The binder covers a strongly basic face of the large ribosomal subunit protein uL24c from Cyanidiaceae, where lysines and arginines surround a small nonpolar strip on the strands. Everything here, structures and binding effects alike, is computed; nothing has been measured.

Target sequence, which may be one domain of the protein: MKNTIKKGNQVLVLSGNSKGQIGEVLVIDRKRKQLVVKGINQKTKHMKPKRQGEVGQIIRREYPIHMSQVRLWNG

Starting minibinder, 71 residues: PFSEEELREILESLEDADEEELRRFYEENRESFDDLLDQLFRFTDQLPPDEGPDFMDVYVRLLMVFDEENN

Structure prediction before any mutation:
């Protein structure tokens, strides 16, 4: 059986700045061959204030990585 | 298909959107949403590092809405 990565599976990152990290798949884009892994490949996002006078927020968000950069992690 | 200017306007309008606003956007564009996602991703992927992260977040959030509605 072919090992197919699915939402909710854990994967190991094989390359890039997140190499060696393991996380749970949050969403998969099979057409574009990308996935988002919880806690991995996070980048800073500046949330603009919704009202005048409010302070914008800075948060960290998981960004997509290519499926070739991960493999299914079985423990 | 959307022009680059139109894609930027979409991303800018959704940058501060909450989940309800994103779901409304999905419903308004349901029939072509997969093609729209492709266009948004391609546009965002080519952007310089100081713009890309904010717009890529919009793409990721829309992808999550799309996945929830189709699974």
């Amino acid at each position: 059986m072919k090992n197919t990565i699915k939402k909710g599976n854990q994967v190991l990152v094989l390359s890039g700045n997140s190499k060696g990290q393991i996380g749970e798949v949050l969403v998969i884009d099979r057409k574009r061959k990308q996935l988002v892994v919880k806690g991995i490949n996070q980048k800073t996002k500046h949330m603009k204030p919704k009202r005048q006078g409010e302070v914008g927020q800075i948060i960290r968000r998981e960004y997509p990585i290519h499926m070739s950069q991960v493999r299914l992690w079985n423990g | 298909p959307f022009s680059e200017e139109e894609l930027r306007e979409i991303l800018e309008s959704l940058e501060d959107a909450d989940e309800e606003e994103l779901r409304r956007f999905y419903e308004e564009n349901r029939e072509s949403f997969d093609d729209l996602l492709d266009q948004l991703f391609r546009f965002t992927d080519q952007l310089p590092p100081d713009e890309g992260p904010d717009f890529m977040d919009v793409y990721v959030r829309l992808l999550m809405v799309f996945d929830e509605e189709n699974n």

On the target, L26, V27 and V36 supply the nonpolar strip, with Y63 and P64 at one edge. Around them lie K7, K31, R32, K43, K45, K48, K50 and R61. The starting binder answers with acids: E15 pairs with K48, D34 with K31 and R32, D35 with K31, D38 with R32, D57 with K45 and R61, and D67 with K7. Between the charges, F41, M56, V60, L63 and M64 make the nonpolar contacts, most of them from helix 4. Each mutant below is compared with the parent sequence, meaning the best design so far.

The first mutant carries E15Y, D34E, F41S and L63K. In the parent sequence, E15 on helix 1 forms a salt bridge with the target's K48, and D34 on helix 3 bridges K31 and R32. F41, also on helix 3, lies against R32 and Q34, while L63 on helix 4 covers V27 and D29. One would expect this variant to bind the target far more weakly than the parent sequence, which stays in place. The model settles on no reliable placement, so the new contacts are unknown. L63K probably hurts by setting a charged lysine against V27, but the four substitutions can't be separated.

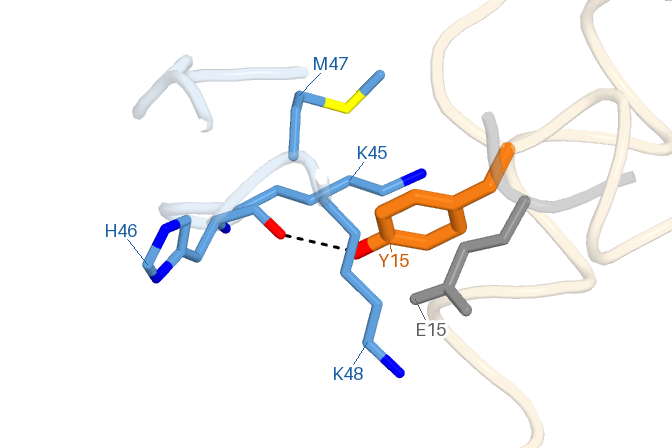
Close-up of E15Y near target residues K45, H46, M47 and K48, with the old side chain in gray, the new one in orange and the target in blue. Here and below, any dashes link polar atoms that lie close in one sampled model; only those that persist from model to model count as bonds in the text.

The next mutant combines D16N, S32R, P53E and Y59A. D16, in the loop after helix 1, hydrogen-bonds to the backbone of K48 and rests against that residue. S32 has no steady contact. P53, early in helix 4, touches Y63 and makes a backbone hydrogen bond to it, and Y59 hydrogen-bonds to D29. With these four substitutions, the binder is predicted to hold the target about as firmly as before, and the parent sequence is kept. N16 only grazes M47, K48 and K50, R32 of the binder finds no partner, and A59 loses contact with D29. E53 gains a salt bridge with K43 and keeps the backbone hydrogen bond to Y63. That new charge pair may offset the losses.

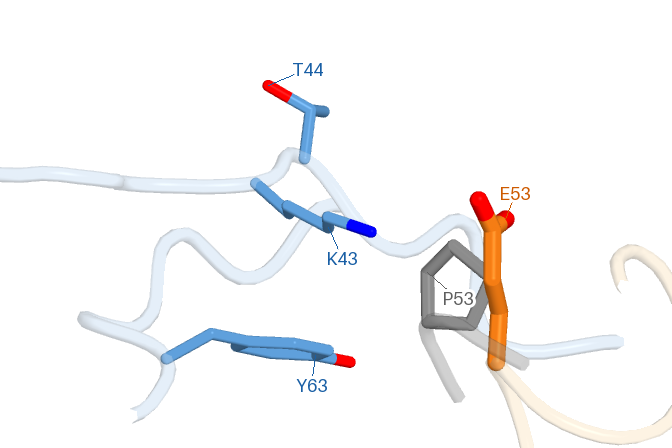
Close-up of P53E near target residues K43, T44 and Y63.

D16N returns, now paired with D38S. D16 has the K48 contacts just described, and D38 on helix 3 forms a salt bridge with R32. This mutant is worth a look, because it improves predicted binding to the target, and it becomes the parent sequence. N16 has only a light contact with M47, while S38 trades the salt bridge for a hydrogen bond to R32. Nearby, D34 adds contact with K31 and a backbone hydrogen bond to R32, and L37 now rests on R32. These contacts don't clearly explain the gain, since two acids facing basic residues are gone.

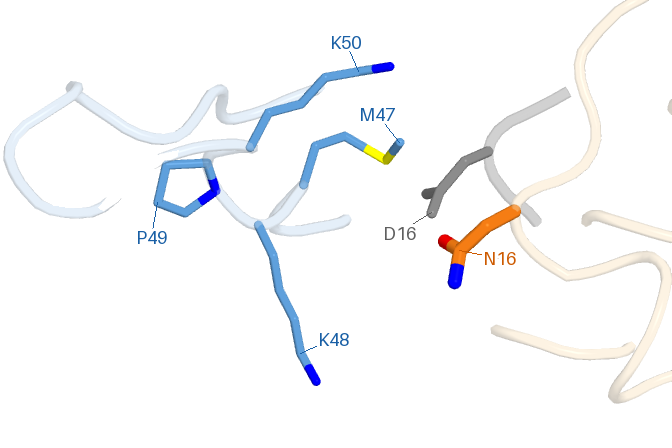
Close-up of D16N near target residues M47, K48, P49 and K50.

Four substitutions come together next: L22I, R24A, S38T and P53L. L22 and R24, both on helix 2, have no steady target contact. S38 hydrogen-bonds to R32, and P53 contacts Y63 through its side chain and its backbone. With all four in place, the binder appears to outbind the parent sequence, and the set is carried forward. I22 and A24 still touch nothing on the target, and T38 keeps the hydrogen bond to R32. L53 now reaches K43 as well as Y63 and retains the backbone hydrogen bond, while N16 gains contact with K48. The larger nonpolar surface of leucine is a plausible contributor, though no variant isolates it.

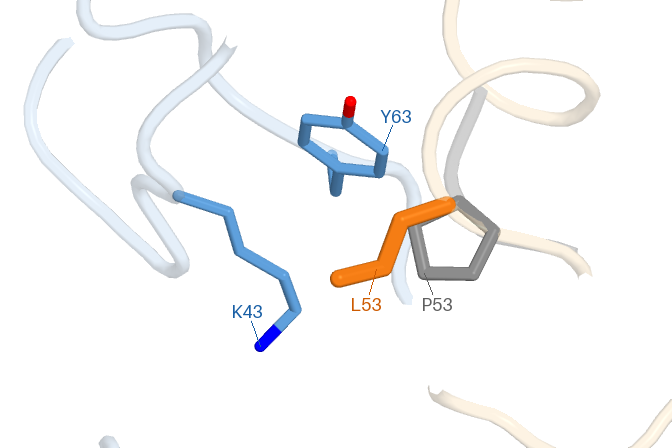
Close-up of P53L near target residues K43 and Y63.

M64F is a single substitution, so its outcome belongs to it alone. M64, near the end of helix 4, lies against V27. One would expect the M64F variant to bind the target more tightly than the parent sequence, and it is carried forward. F64 contacts L26, V27 and V36. The likely reason is simple: a large aromatic side chain buries more nonpolar surface among three nonpolar neighbors.

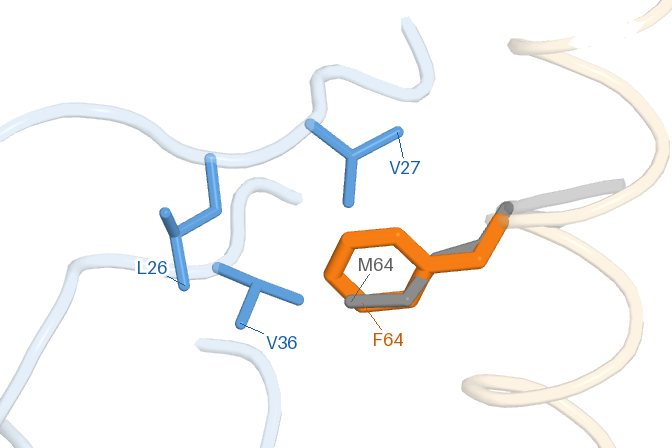
Close-up of M64F near target residues L26, V27 and V36.

The following mutant pairs L53A with D57Y on helix 4. L53 covers K43 and Y63 and makes its backbone hydrogen bond to Y63. D57 touches K45, R61 and Y63 and forms a salt bridge with the target's R61. With L53A and D57Y, the binder is predicted to hold the target far less firmly, so neither is kept. A53 retains the Y63 contacts but loses K43. Y57 still touches all three of its neighbors, without the salt bridge. Elsewhere, E15 gains a salt bridge with K45 and Y59 a hydrogen bond to R32, yet these don't rescue the prediction. Losing a negative charge between two basic residues probably matters, although the smaller residue at 53 may share the blame.

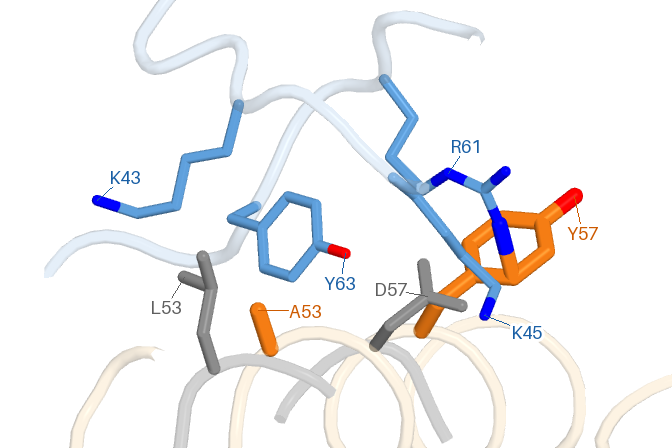
Close-up of D57Y and L53A near target residues K43, K45, R61 and Y63.

F41L and L63Y change two nonpolar positions on different helices. F41 rests on R32 and Q34, and L63 on V27 and D29. This pair is worth a look, because it greatly impairs predicted binding to the target; the parent sequence stands. The modelled complex has no dependable arrangement, so there are no new contacts to read. Tyrosine is bulkier and more polar than leucine, which may make it a poor fit at 63, but F41L could be equally responsible.

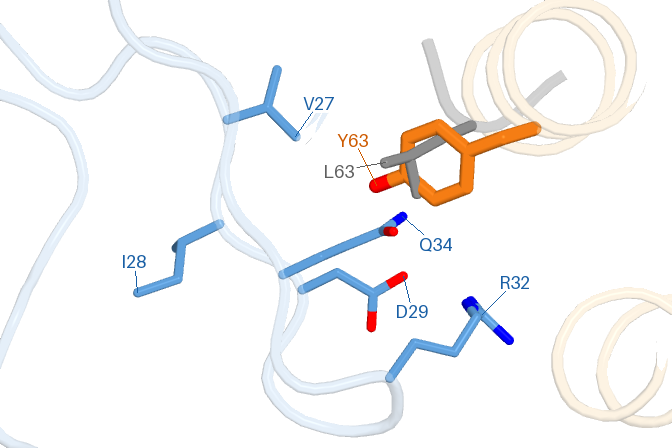
Close-up of L63Y near target residues V27, I28, D29, R32 and Q34.

L53E and D67W are tested together. L53 has its contacts with K43 and Y63, while D67, near the end of helix 4, pairs with K7 and touches V27. With both in place, the binder appears to underperform the parent sequence by a wide margin, and they are dropped. E53 keeps only a slight contact with Y63 and doesn't form the K43 salt bridge modelled earlier for P53E. W67 still lies against V27 but gives up its charge pairing with K7, a likely cost. F41 also loses contact with R32, and M56 with P64, so the damage can't be pinned to one substitution.

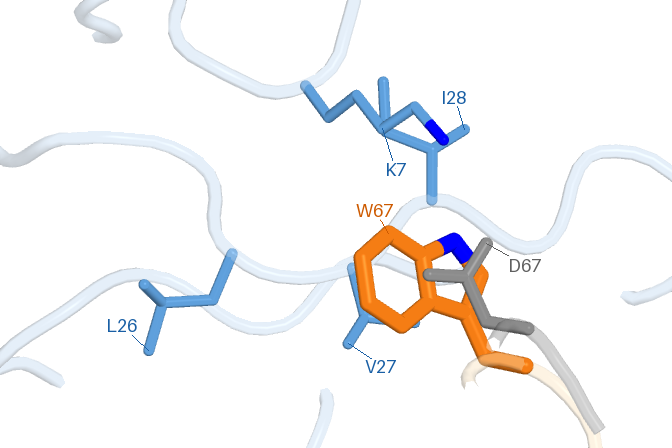
Close-up of D67W near target residues K7, L26, V27 and I28.

E21N and D54Q each remove an acid. E21 on helix 2 forms a salt bridge with K50, and D54 on helix 4 forms one with K45. One would expect this variant to bind the target much more weakly than the parent sequence, which is retained. N21 has no steady partner. Q54 still touches K45 and hydrogen-bonds to the backbone of H46, but it carries no charge. N16 shifts its contacts from K48 to M47. The common thread is probably the loss of negative charge opposite lysines.

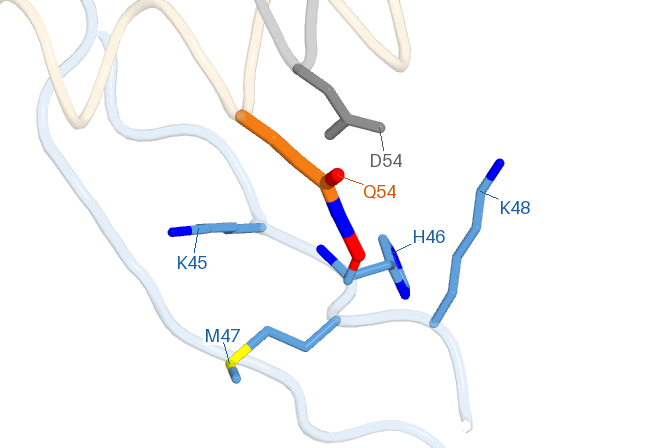
Close-up of D54Q near target residues K45, H46, M47 and K48.

D34T is joined by D54K. D34 bridges K31 and R32 and makes a backbone hydrogen bond to R32, while D54 pairs with K45. With D34T and D54K, the binder is predicted to hold the target far less firmly, and the parent sequence remains. No trustworthy interface emerges from the model. Threonine can't replace the charge of D34, and K54 would bring a positive charge towards K45, so repulsion is a reasonable inference.

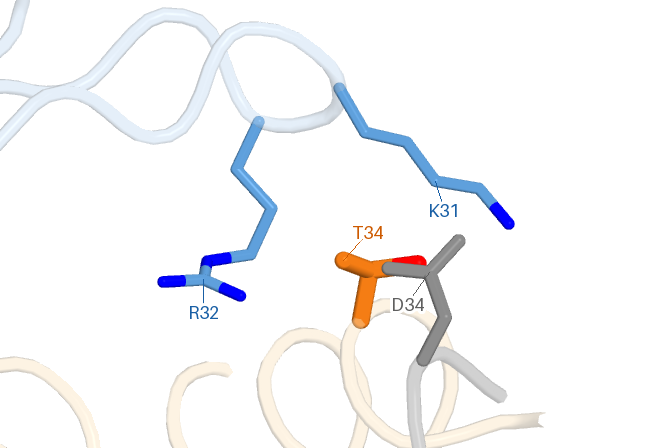
Close-up of D34T near target residues K31 and R32.

L63R stands alone. L63 lies against V27 and D29 in the center of the helix 4 contact. L63R is worth a look, because it strongly impairs predicted binding to the target, and here no partner shares the responsibility. It isn't carried forward. The model gives no clear placement for R63. Although D29 is acidic, any attraction to it evidently doesn't compensate in the prediction; a charged side chain is probably a poor replacement for leucine beside V27.

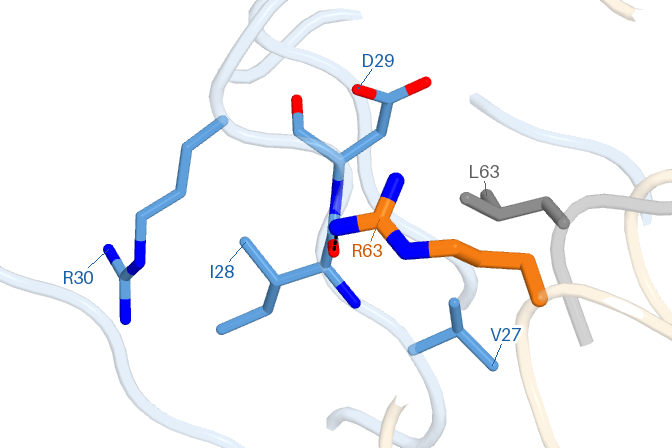
Close-up of L63R near target residues V27, I28, D29 and R30.

E15A comes with L36T. In the current parent sequence, E15 contacts K45 through a backbone hydrogen bond, and L36 on helix 3 has no steady target contact. With both substitutions in place, the binder appears to outbind the parent sequence, and it becomes the new one. A15 keeps the backbone hydrogen bond, which doesn't depend on the glutamate side chain. T36 still touches nothing on the target, and N16 adds a backbone hydrogen bond to K50. The contacts show why E15A can be tolerated, but not fully why the pair helps.

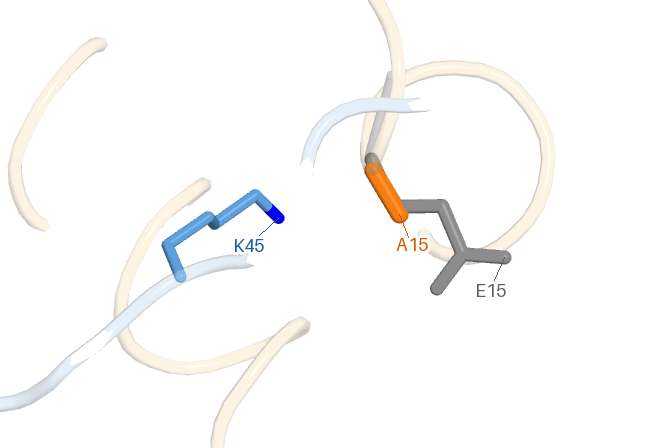
Close-up of E15A near target residue K45.

T38E and Y59H follow. T38 hydrogen-bonds to R32, while Y59 hydrogen-bonds to D29 and lies against D29 and P64. One would expect this variant to bind the target far more weakly than the parent sequence, so it is set aside. Neither E38 nor H59 makes a steady contact. Salt bridges from D34 to R32, D35 to K31 and D54 to K45 also disappear. An acid at 38 might seem suited to R32, but no such pairing forms here. Histidine's smaller, more polar ring may cover P64 less well than tyrosine does.

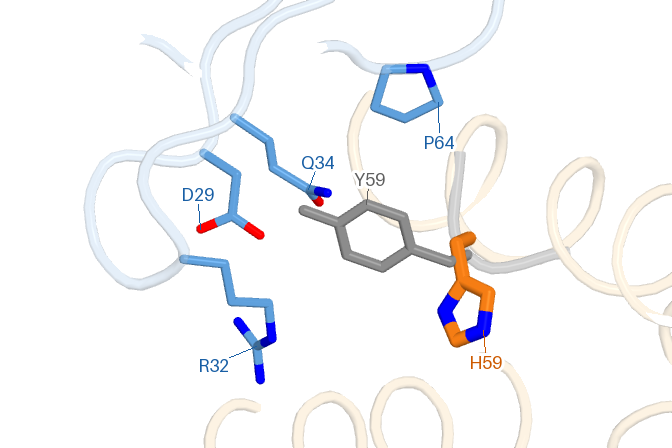
Close-up of Y59H near target residues D29, R32, Q34 and P64.

E21K and T38W alter helices 2 and 3. E21 forms its salt bridge with K50, and T38 its hydrogen bond to R32. With E21K and T38W, the binder is predicted to hold the target much less firmly, and the parent sequence is unchanged. The model offers no reliable contacts for either new residue. Reversing the charge at 21 probably replaces attraction to K50 with repulsion, while the bulk of W38 may be a second problem.

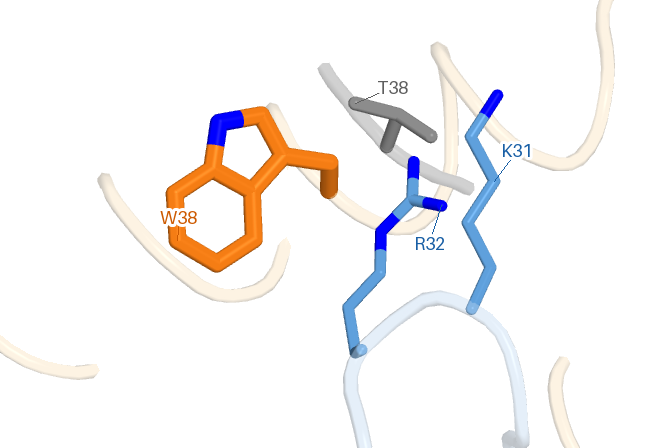
Close-up of T38W near target residues K31 and R32.

N16G is paired with L53I. N16 touches M47 and K48, hydrogen-bonds to the backbone of K48 through its side chain, and makes a backbone hydrogen bond to K50. L53 has its contacts with K43 and Y63. This pair is worth a look, because it greatly impairs predicted binding to the target; neither substitution is kept. I53 preserves the contacts of L53, whereas G16 retains only a faint one with M47. A15 loses its bond to K45, and E21 its salt bridge with K50. The contacts point towards N16G, since glycine has no side chain to make that hydrogen bond, but they don't clear L53I.

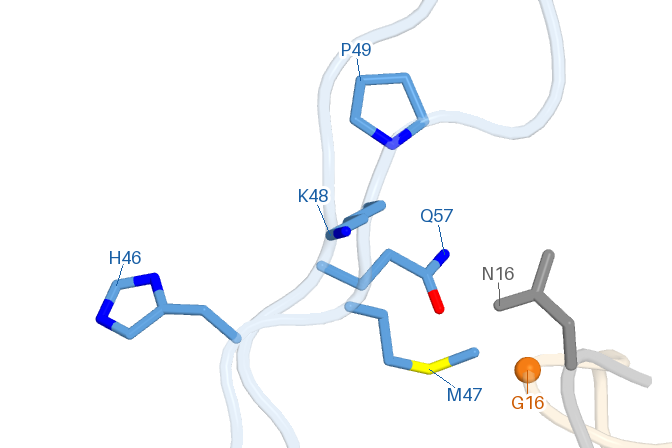
Close-up of N16G near target residues H46, M47, K48, P49 and Q57.

N16T, A17Q, D57Q and L63F are made together. N16 has the contacts just listed, and A17 beside it only skims M47 and K50. D57 touches K45, R61 and Y63 and forms salt bridges with the first two; L63 covers V27 and D29. With all four in place, the binder appears to underperform the parent sequence badly, and none is adopted. The model finds no settled interface. D57Q removes a charge that faces two basic residues, a plausible cause among several.

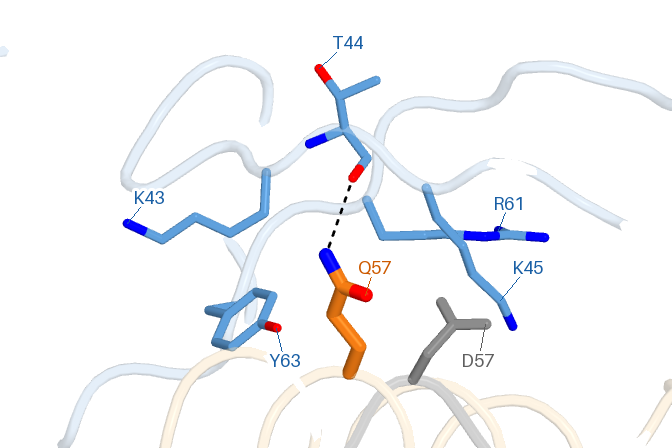
Close-up of D57Q near target residues K43, T44, K45, R61 and Y63.

The best design is therefore the E15A and L36T mutant, predicted to bind far more strongly than the starting design. It differs from the start by E15A, D16N, L22I, R24A, L36T, D38T, P53L and M64F.

Final sequence: PFSEEELREILESLANADEEEIRAFYEENRESFDDTLTQLFRFTDQLPPDEGLDFMDVYVRLLFVFDEENN

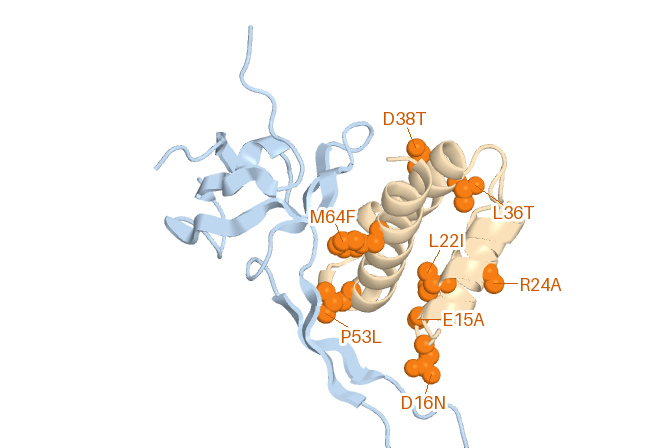
The whole final complex, with the target in pale blue, the binder in pale orange and the side chains that differ from the start as orange spheres.

The predictions favor a binder that meets this target with acids around a nonpolar core. The clearest lessons come from single substitutions: position 64 gains from a large aromatic side chain against L26, V27 and V36, and position 63 should not be arginine. Lysine, tyrosine and phenylalanine at 63 also appear only in losing mutants, though always in company, so leucine is the safe choice.

Around that core, keep E21 facing K50, D34 facing K31 and R32, D54 facing K45, D57 facing K45 and R61, and D67 facing K7. Every mutant that replaces one of these acids is predicted to be much weaker, even when D34 becomes glutamate, but each contains other substitutions, so the individual costs remain uncertain. Adding positive charge here looks especially unwise.

More acid isn't automatically better, however. Asparagine at 16, a small hydroxyl residue at 38 and alanine at 15 all sit in improved designs. At 53, leucine is favored for covering K43 and Y63; alanine, glutamate and isoleucine in its place occur only in weaker mutants. F41 is best left alone, as is Y59, although Y59A is part of a mutant predicted to match its parent. The most useful next tests would separate the paired substitutions, starting with positions 16, 53 and 57.